Interviewer: The target is a NifU C-terminal domain-containing protein, associated with iron-sulfur cluster assembly, and the binder is a nanobody, numbered sequentially along its chain.

Target: MKERVQEVLNKIRPGLQADGGDVELIDVTEDGVVKVRLQGACGGCPMAQMTLKNGIEKTLKEEIPEVKRVENV

Starting nanobody: QVQLQQSGGGLVQAGGSLRLSCAASGRTDNVYAMGWFRQAPGKEREFVGGINLVDGSTTYADSVRGRFTISRDDAKATVYLQMNSLKPEDTAVYYCATNEFIVTGGGARMRTIWGQGTQVTVSS

The two are predicted to dock like this:
């Protein structure tokens, strides 16, 4: 599952990087919790963190139904 | 395009209350959170609080925790900031904001949309 999650995140990252941010995959648990670290412009604002957490979570669930949730660590 | 229209604000005595409103219009299907910010004269804009529009959870800056409350009315696509026990230090221009998160075939983009701002003045 971690490799599939990384592949989906790799599609998202170029757009975030162009805006001065990024997302790093930290871990994927066996029960489907995806732990990420939001970086750069994305990492300092609670509103941006909520938006990215929810948006990435929706994208991952659409691609990988086994994903339960995304956590920003 | 998402547009944010603010209302409320004004002059109030210390200890008083105000409620600010932020109505969203346009395409809101890419909006997952809304936030309140403020900027006092000579200071940087600071986060006041935000709401996760997916799960309803809220977060607040320490300076307003326990005095300010964020709520929403889904039927009106409107988010509110209830400000109680106001202090002169709360005097600022208040902004609501959101991020558009757009996923395309080639990736994702995030863009910040700001309301027009409203002045809140708390007299001693």
């Amino acid at each position: 599952m971690k490799e599939r999650v990384q592949e989906v995140l790799n599609k998202i990252r170029p757009g975030l990087q162009a805006d001065g941010g990024d997302v790093e995959l930290i871990d994927v648990t066996e029960d489907g919790v995806v732990k990420v670290r939001l970086q750069g412009a994305c990492g300092g604002c609670p509103m941006a963190q909520m938006t990215l957490k929810n948006g990435i979570e929706k994208t991952l669930k659409e691609e990988i139904p086994e994903v339960k949730r995304v956590e920003n660590v | 395009q998402v547009q944010l229209q603010q209302s409320g604000g004004g002059l109030v005595q210390a200890g008083g209350s105000l409620r600010l409103s932020c109505a969203a219009s346009g395409r809101t299907d890419n909006v997952y959170a809304m936030g309140w910010f403020r900027q006092a004269p000579g200071k940087e804009r600071e986060f006041v609080g935000g709401i996760n529009l997916v799960d309803g959870s809220t977060t607040y800056a320490d300076s307003v925790r326990g005095r300010f409350t964020i709520s929403r009315d889904d039927a009106k696509a409107t988010v509110y900031l209830q400000m109680n026990s106001l202090k002169p230090e709360d005097t600022a221009v208040y902004y609501c904001a959101t991020n558009e998160f757009i996923v395309t075939g080639g990736g994702a983009r995030m863009r910040t949309i700001w309301g027009q701002g409203t002045q809140v003045t708390v007299s001693s």

Where do they meet?

Designer: At a mostly helical site, centered on the target's Pro46 through Thr59, with Ile12 alongside. All three binder CDRs take part, as do framework residues Phe37 and Phe47. The structures and effects discussed here are all computed, not measured. Each mutant is compared with the incumbent, the best design up to that point.

Interviewer: Is the F101L, A108Y mutant predicted to bind more tightly or more loosely?

Designer: Neither, so the starting design stays. In CDR3, Leu101 meets the target's Thr51 but gives up phenylalanine's contacts with Leu52 and Gly55. Tyr108 keeps the target's Ile12 and adds hydrogen bonds to Thr59 and the backbone of Gly55 and Ile56. Gains and losses may cancel.

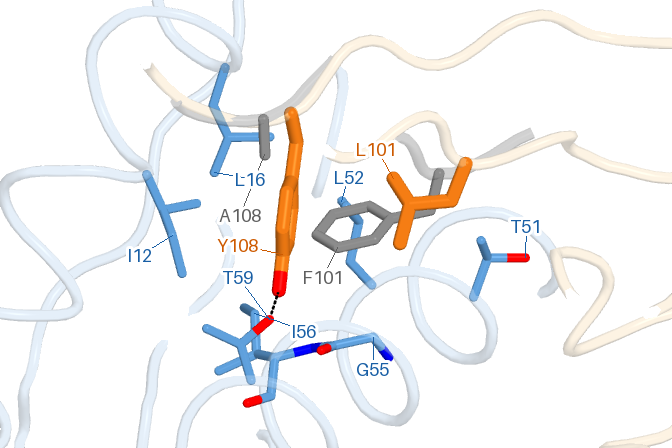
A108Y and F101L near target Ile12, Leu52, Gly55 and Thr59, with old side chains gray, new ones orange and target residues blue. Each close-up shows one of several predicted models, with close polar atoms joined by dashes; the discussion ignores those that don't recur across predictions.

Interviewer: Is modelled binding worse or better with I51V and G106D?

Designer: Essentially unchanged. Before and after, binder position 51 in CDR2 only grazes the target's Met50, and position 106 in CDR3 only grazes its Lys11. The new aspartate forms no salt bridge there.

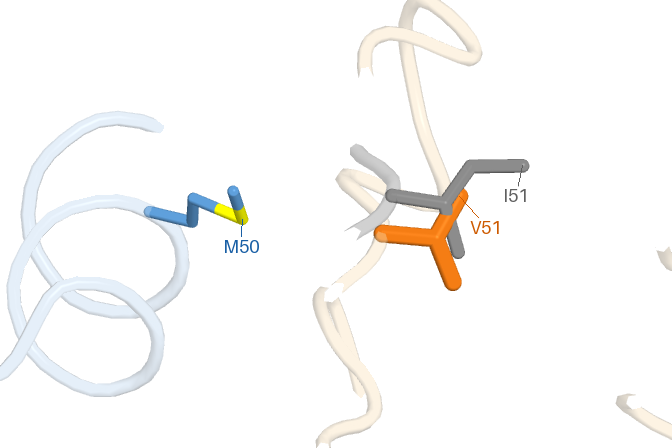
I51V beside target Met50.

Interviewer: Do N52D and N99E improve predicted binding?

Designer: No, it stays about the same. Asp52 in CDR2 retains asparagine's contact with the target's Met50 and hydrogen bond to Asn54, adding a salt bridge to Lys53. Glu99 in CDR3 trades a hydrogen bond to the target's Thr51 for one to the Ala48 backbone. Neither replacement is kept.

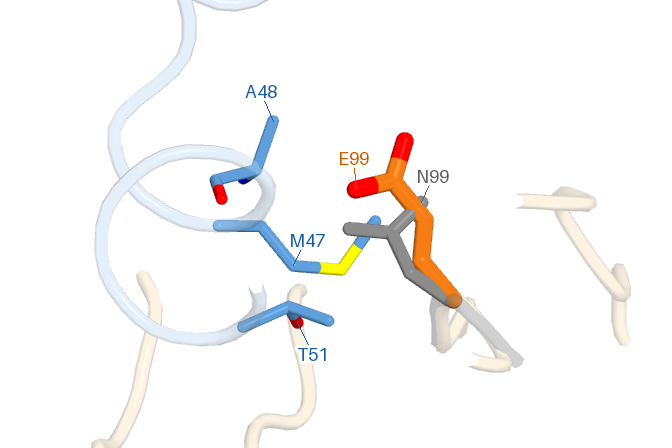
N99E among target Met47, Ala48 and Thr51.

Interviewer: True or false: G50A with A108S costs some predicted binding.

Designer: False, it gains, and this becomes the incumbent. Gly50 in CDR2 hardly reaches the target's Met50, whereas alanine's methyl rests against both Met47 and Met50. Ser108 stays against the target's Ile12 and adds a hydrogen bond to its backbone. Either small addition could be responsible.

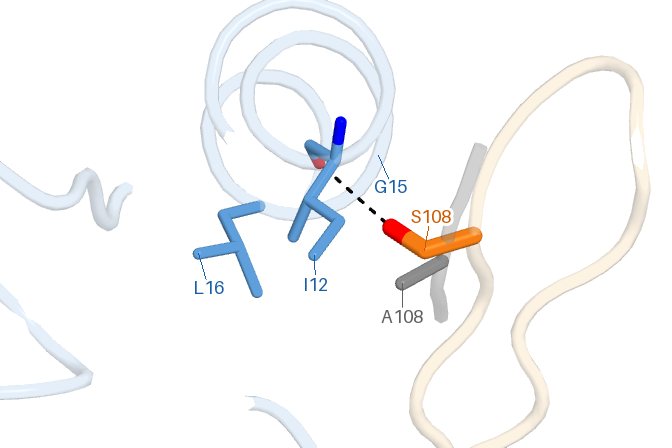
A108S beside target Ile12, Gly15 and Leu16.

Interviewer: Is the N52F, M110I mutant expected to be tighter or looser than that?

Designer: Much looser. Phe52 reaches the target's Pro46 but cannot hydrogen-bond to Asn54. Ile110 in CDR3 keeps the target's Leu52 and adds Thr51. The pose shifts, and the binder's Ala50, Val54 and Ala97 each lose a contact, suggesting that the new shapes disturb the wider fit.

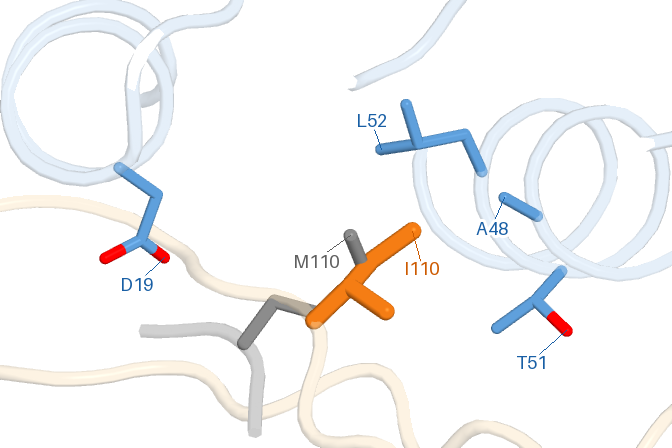
M110I near target Ala48, Thr51 and Leu52.

Interviewer: Which way do N30F and Y32F move the prediction?

Designer: Hardly at all, and the incumbent stands. In CDR1, Asn30 skims the target's Lys58, while Phe30 finds no stable partner. Phe32 lies against the target's Thr51, Asn54 and Gly55 as tyrosine does, adding Lys58 and a bond from its own backbone to Asn54. The tyrosine hydroxyl appears dispensable.

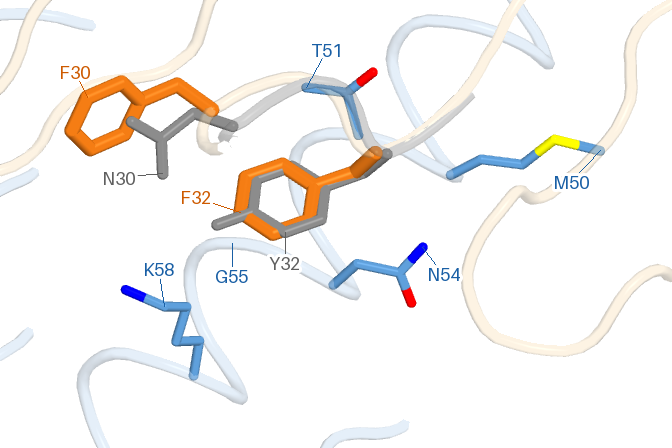
Y32F and N30F near target Thr51, Asn54, Gly55 and Lys58.

Interviewer: Do A97Q and G107W help in the model?

Designer: No, binding is worse. In CDR3, Gln97 touches the target's Met47 as alanine does, and Trp107 remains marginal to Lys11. The binder's Ala50 loses Met47 and its Thr59 loses Pro46. Glutamine may crowd that region, though replacing a loop glycine could also matter.

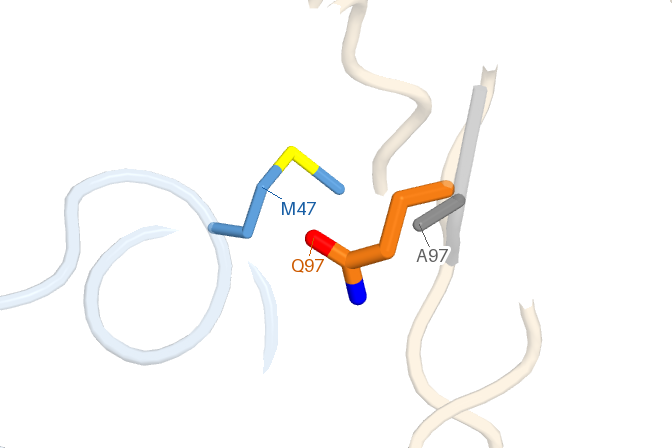
A97Q against target Met47.

Interviewer: True or false: S57W with S108F weakens modelled binding.

Designer: True, and greatly. Trp57 in CDR2, like serine, scarcely meets the target's Met50. Phe108 contacts the target's Ile12, Leu16 and Leu52, but the backbone hydrogen bond disappears and the binder's Phe101 loses Ile12. Tyrosine at 108 was tolerated in another background, so the missing hydroxyl or competition with Phe101 seems likelier than size alone. Trp57 may contribute too.

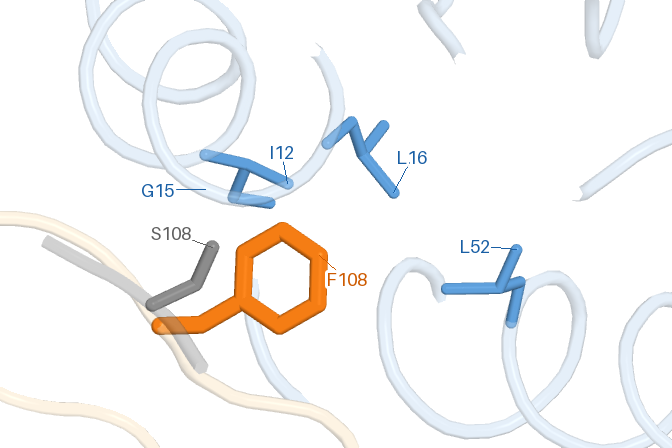
S108F among target Ile12, Leu16 and Leu52.

Interviewer: Tighter or looser with N52V and T98N?

Designer: Far looser, by prediction. Val52 holds the target's Met50 but has no polar group for Asn54, and the binder's Ala33, Val54 and Thr59 lose contacts. Position 98 in CDR3 stays at the fringe of the target's Met47. The lost hydrogen bond is a plausible cause, but it isn't isolated.

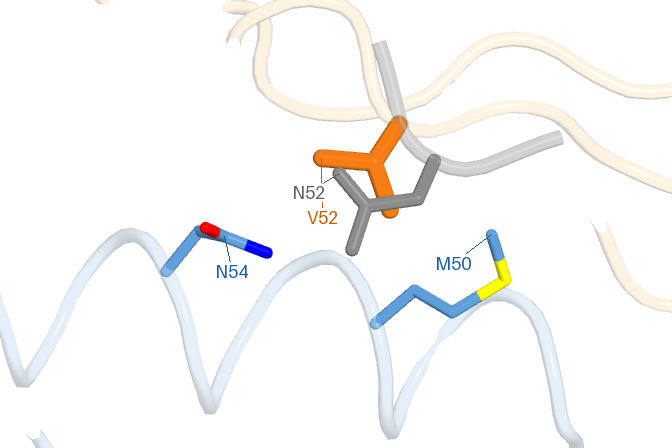
N52V near target Met50 and Asn54.

Interviewer: Is computed binding worse or better with N30W and N52I?

Designer: Worse. Trp30 has no lasting target contact. Ile52 behaves like valine, keeping the target's Met50 and dropping Asn54, and the same three binder residues lose contacts. The repetition suggests that position 52 helps seat its surroundings.

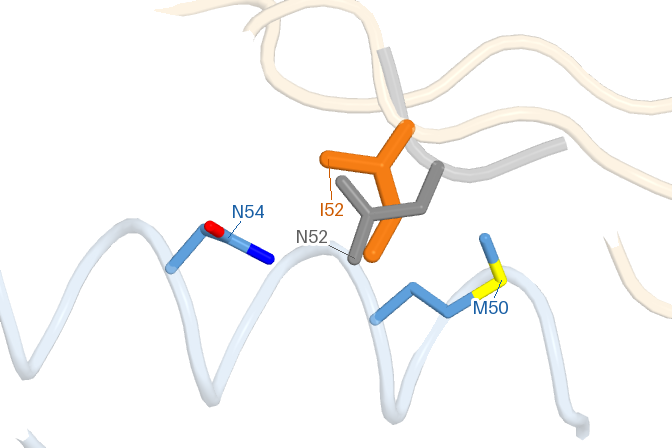
N52I near target Met50 and Asn54.

Interviewer: Does pairing N52D with T59S raise predicted binding?

Designer: Yes, and both enter the incumbent. Asp52 preserves the hydrogen bond to the target's Asn54 and pairs with Lys53. Ser59 in CDR2 touches the target's Pro46 just as threonine does. Charge complementarity is an appealing explanation, but N52D brought no gain alongside N99E, so it can't take sole credit.

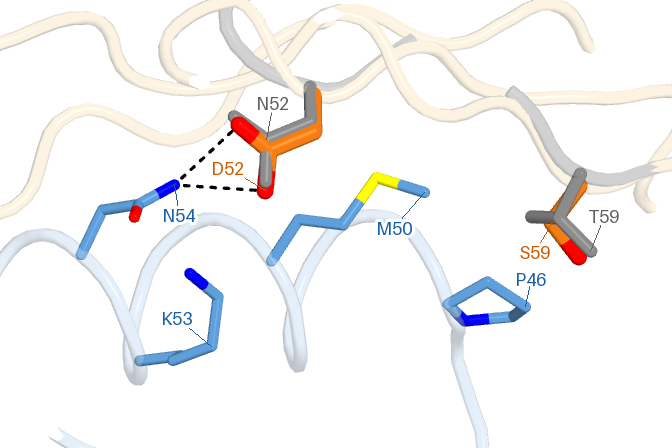
N52D and T59S near target Pro46, Met50, Lys53 and Asn54.

Interviewer: True or false: I51R with D52G is expected to lose binding.

Designer: True, by a wide margin. Gly52 gives up both polar links, to the target's Lys53 and Asn54, and most of its contact with Met50. Arg51 hardly engages the target, though putting a charge in place of isoleucine might also unsettle the nanobody.

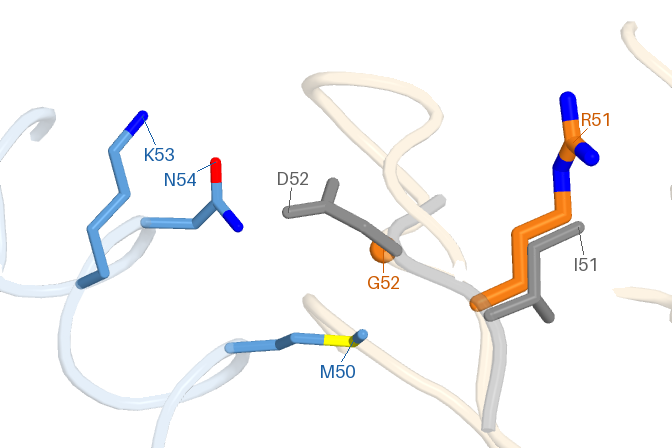
D52G and I51R near target Met50, Lys53 and Asn54.

Interviewer: Is T98S alone tighter or looser in the model?

Designer: Looser. Threonine and serine both just brush the target's Met47, so the contacts don't explain it. Threonine's branched shape may help support CDR3.

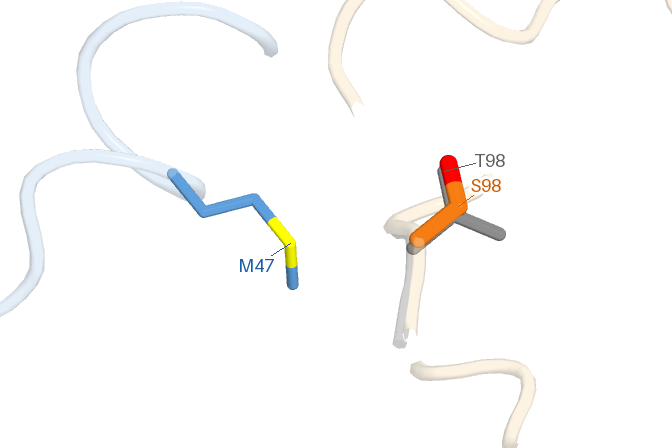
T98S near target Met47.

Interviewer: Worse or better with D52R?

Designer: Predicted binding is much worse. Arginine still touches the target's Met50 and hydrogen-bonds to Asn54, but puts a positive charge near Lys53. The binder's Val54 and Ser59 also lose contacts. The hydrogen bond is apparently not enough when charge or length is unsuitable.

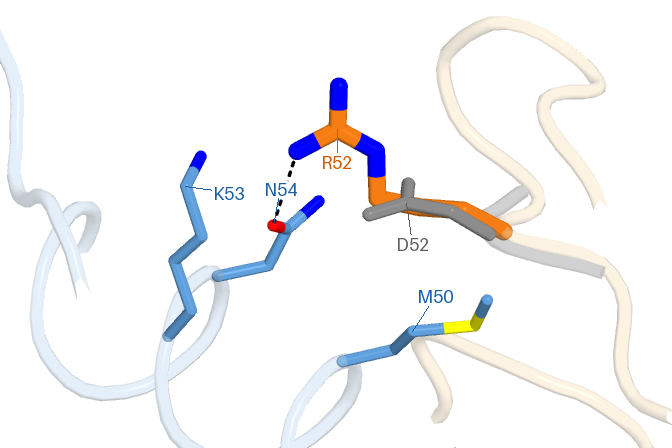
D52R beside target Met50, Lys53 and Asn54.

Interviewer: Do A33D and S57W make a better predicted binder?

Designer: No, a worse one. Ala33 in CDR1 touches the target's Met50; aspartate adds Met47 and Thr51, with hydrogen bonds to the latter. However, the binder's Tyr32 loses Thr51 and Ser59 loses Pro46. Burying a charge between methionines may cost more than the bonds return. Trp57 is again peripheral, but appears in two weakened mutants and can't be cleared.

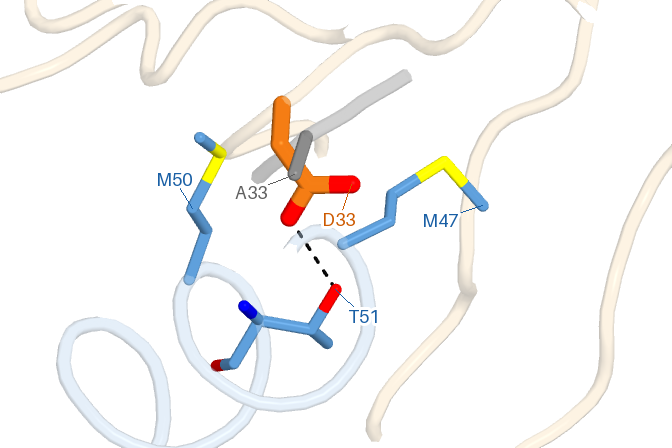
A33D among target Met47, Met50 and Thr51.

Interviewer: True or false: N30G sacrifices some computed binding.

Designer: False, it gains and becomes the incumbent. Glycine gives up asparagine's faint contact with the target's Lys58, and the salt bridge from the binder's Asp52 to Lys53 also disappears. The contacts don't account for the improvement. Perhaps glycine lets CDR1 adopt a more comfortable shape.

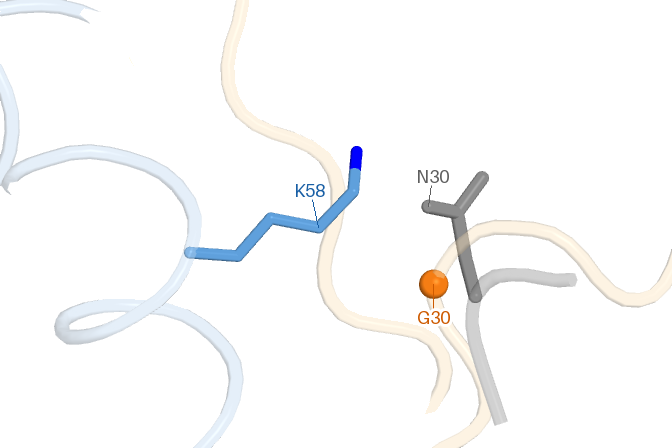
N30G near target Lys58.

Interviewer: Is the N99E, V103I mutant expected to be tighter or looser?

Designer: Looser. Asn99 already bonds to the target's Ala48 backbone here, so glutamate adds only contact with Met47 and Ala48, while bringing a charge into nonpolar surroundings. Ile103 in CDR3 keeps the target's Ile12 and extends to Thr59. Either could be at fault. If glutamate carries a penalty, Asp52 may have masked it earlier.

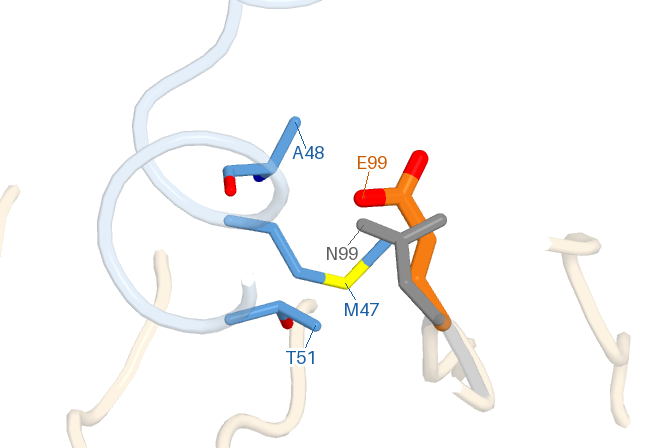
N99E against target Met47, Ala48 and Thr51.

Interviewer: Is the prediction worse or better with Y32R and F101G?

Designer: Far worse, and the model can no longer place the binder reliably. In the incumbent, Tyr32 covers the target's Thr51, Asn54, Gly55 and Lys58, while Phe101 spans Ile12, Thr51, Leu52 and Gly55. Removing both rings probably strips away a major anchor, though their shares can't be separated.

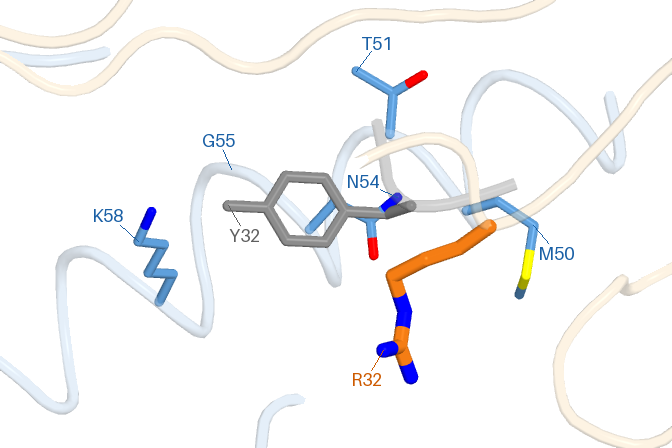
Y32R near target Thr51, Asn54, Gly55 and Lys58.

Interviewer: Which design comes out best overall?

Designer: The one carrying N30G, G50A, N52D, T59S and A108S. It is predicted to bind far better than the start, with a confidently modelled interface.

Its sequence: QVQLQQSGGGLVQAGGSLRLSCAASGRTDGVYAMGWFRQAPGKEREFVGAIDLVDGSTSYADSVRGRFTISRDDAKATVYLQMNSLKPEDTAVYYCATNEFIVTGGGSRMRTIWGQGTQVTVSS

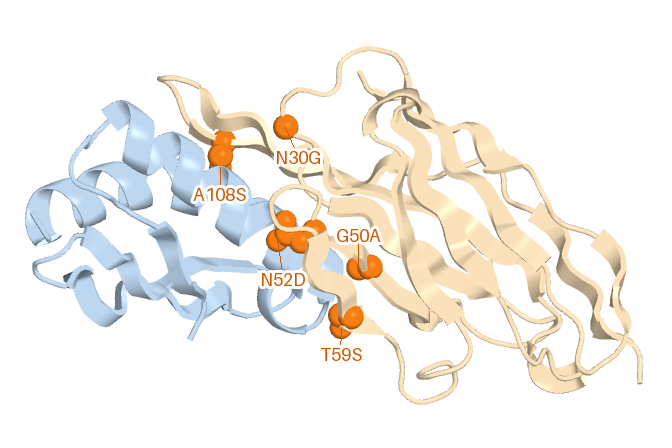
The final complex, with the target pale blue, the binder pale orange and side chains that differ from the start as orange spheres.

Interviewer: What does this target want from a binder?

Designer: The predictions favor close nonpolar contact with a few well-placed hydrogen bonds. Keep an aromatic ring at binder position 32 and a sizable hydrophobic side chain at 101, over the target helix around Thr51 and Gly55. Around the target's Met47 and Met50, they favor alanines at binder positions 33, 50 and 97. The binder's Phe37 also meets Met47, its Phe47 and Ser59 meet Pro46, and its Met110 meets Leu52.

Binder position 52 does best with aspartate or asparagine, short enough to sit by the target's Met50 while bonding to Asn54. The favored design also bonds to the target's backbone, from Asn99 to Ala48 and from Ser108 to Ile12. Away from the main contacts, keep glycine at binder position 30 and threonine at 98.

Avoid arginine at binder position 52, and losing both rings at 32 and 101. The evidence from paired replacements also weighs against glycine or hydrophobic residues at 52, larger polar or charged ones beside the target's methionines, and bulk at 57 or phenylalanine at 108. Extra contacts alone do not ensure better predicted binding, especially when neighboring residues lose theirs.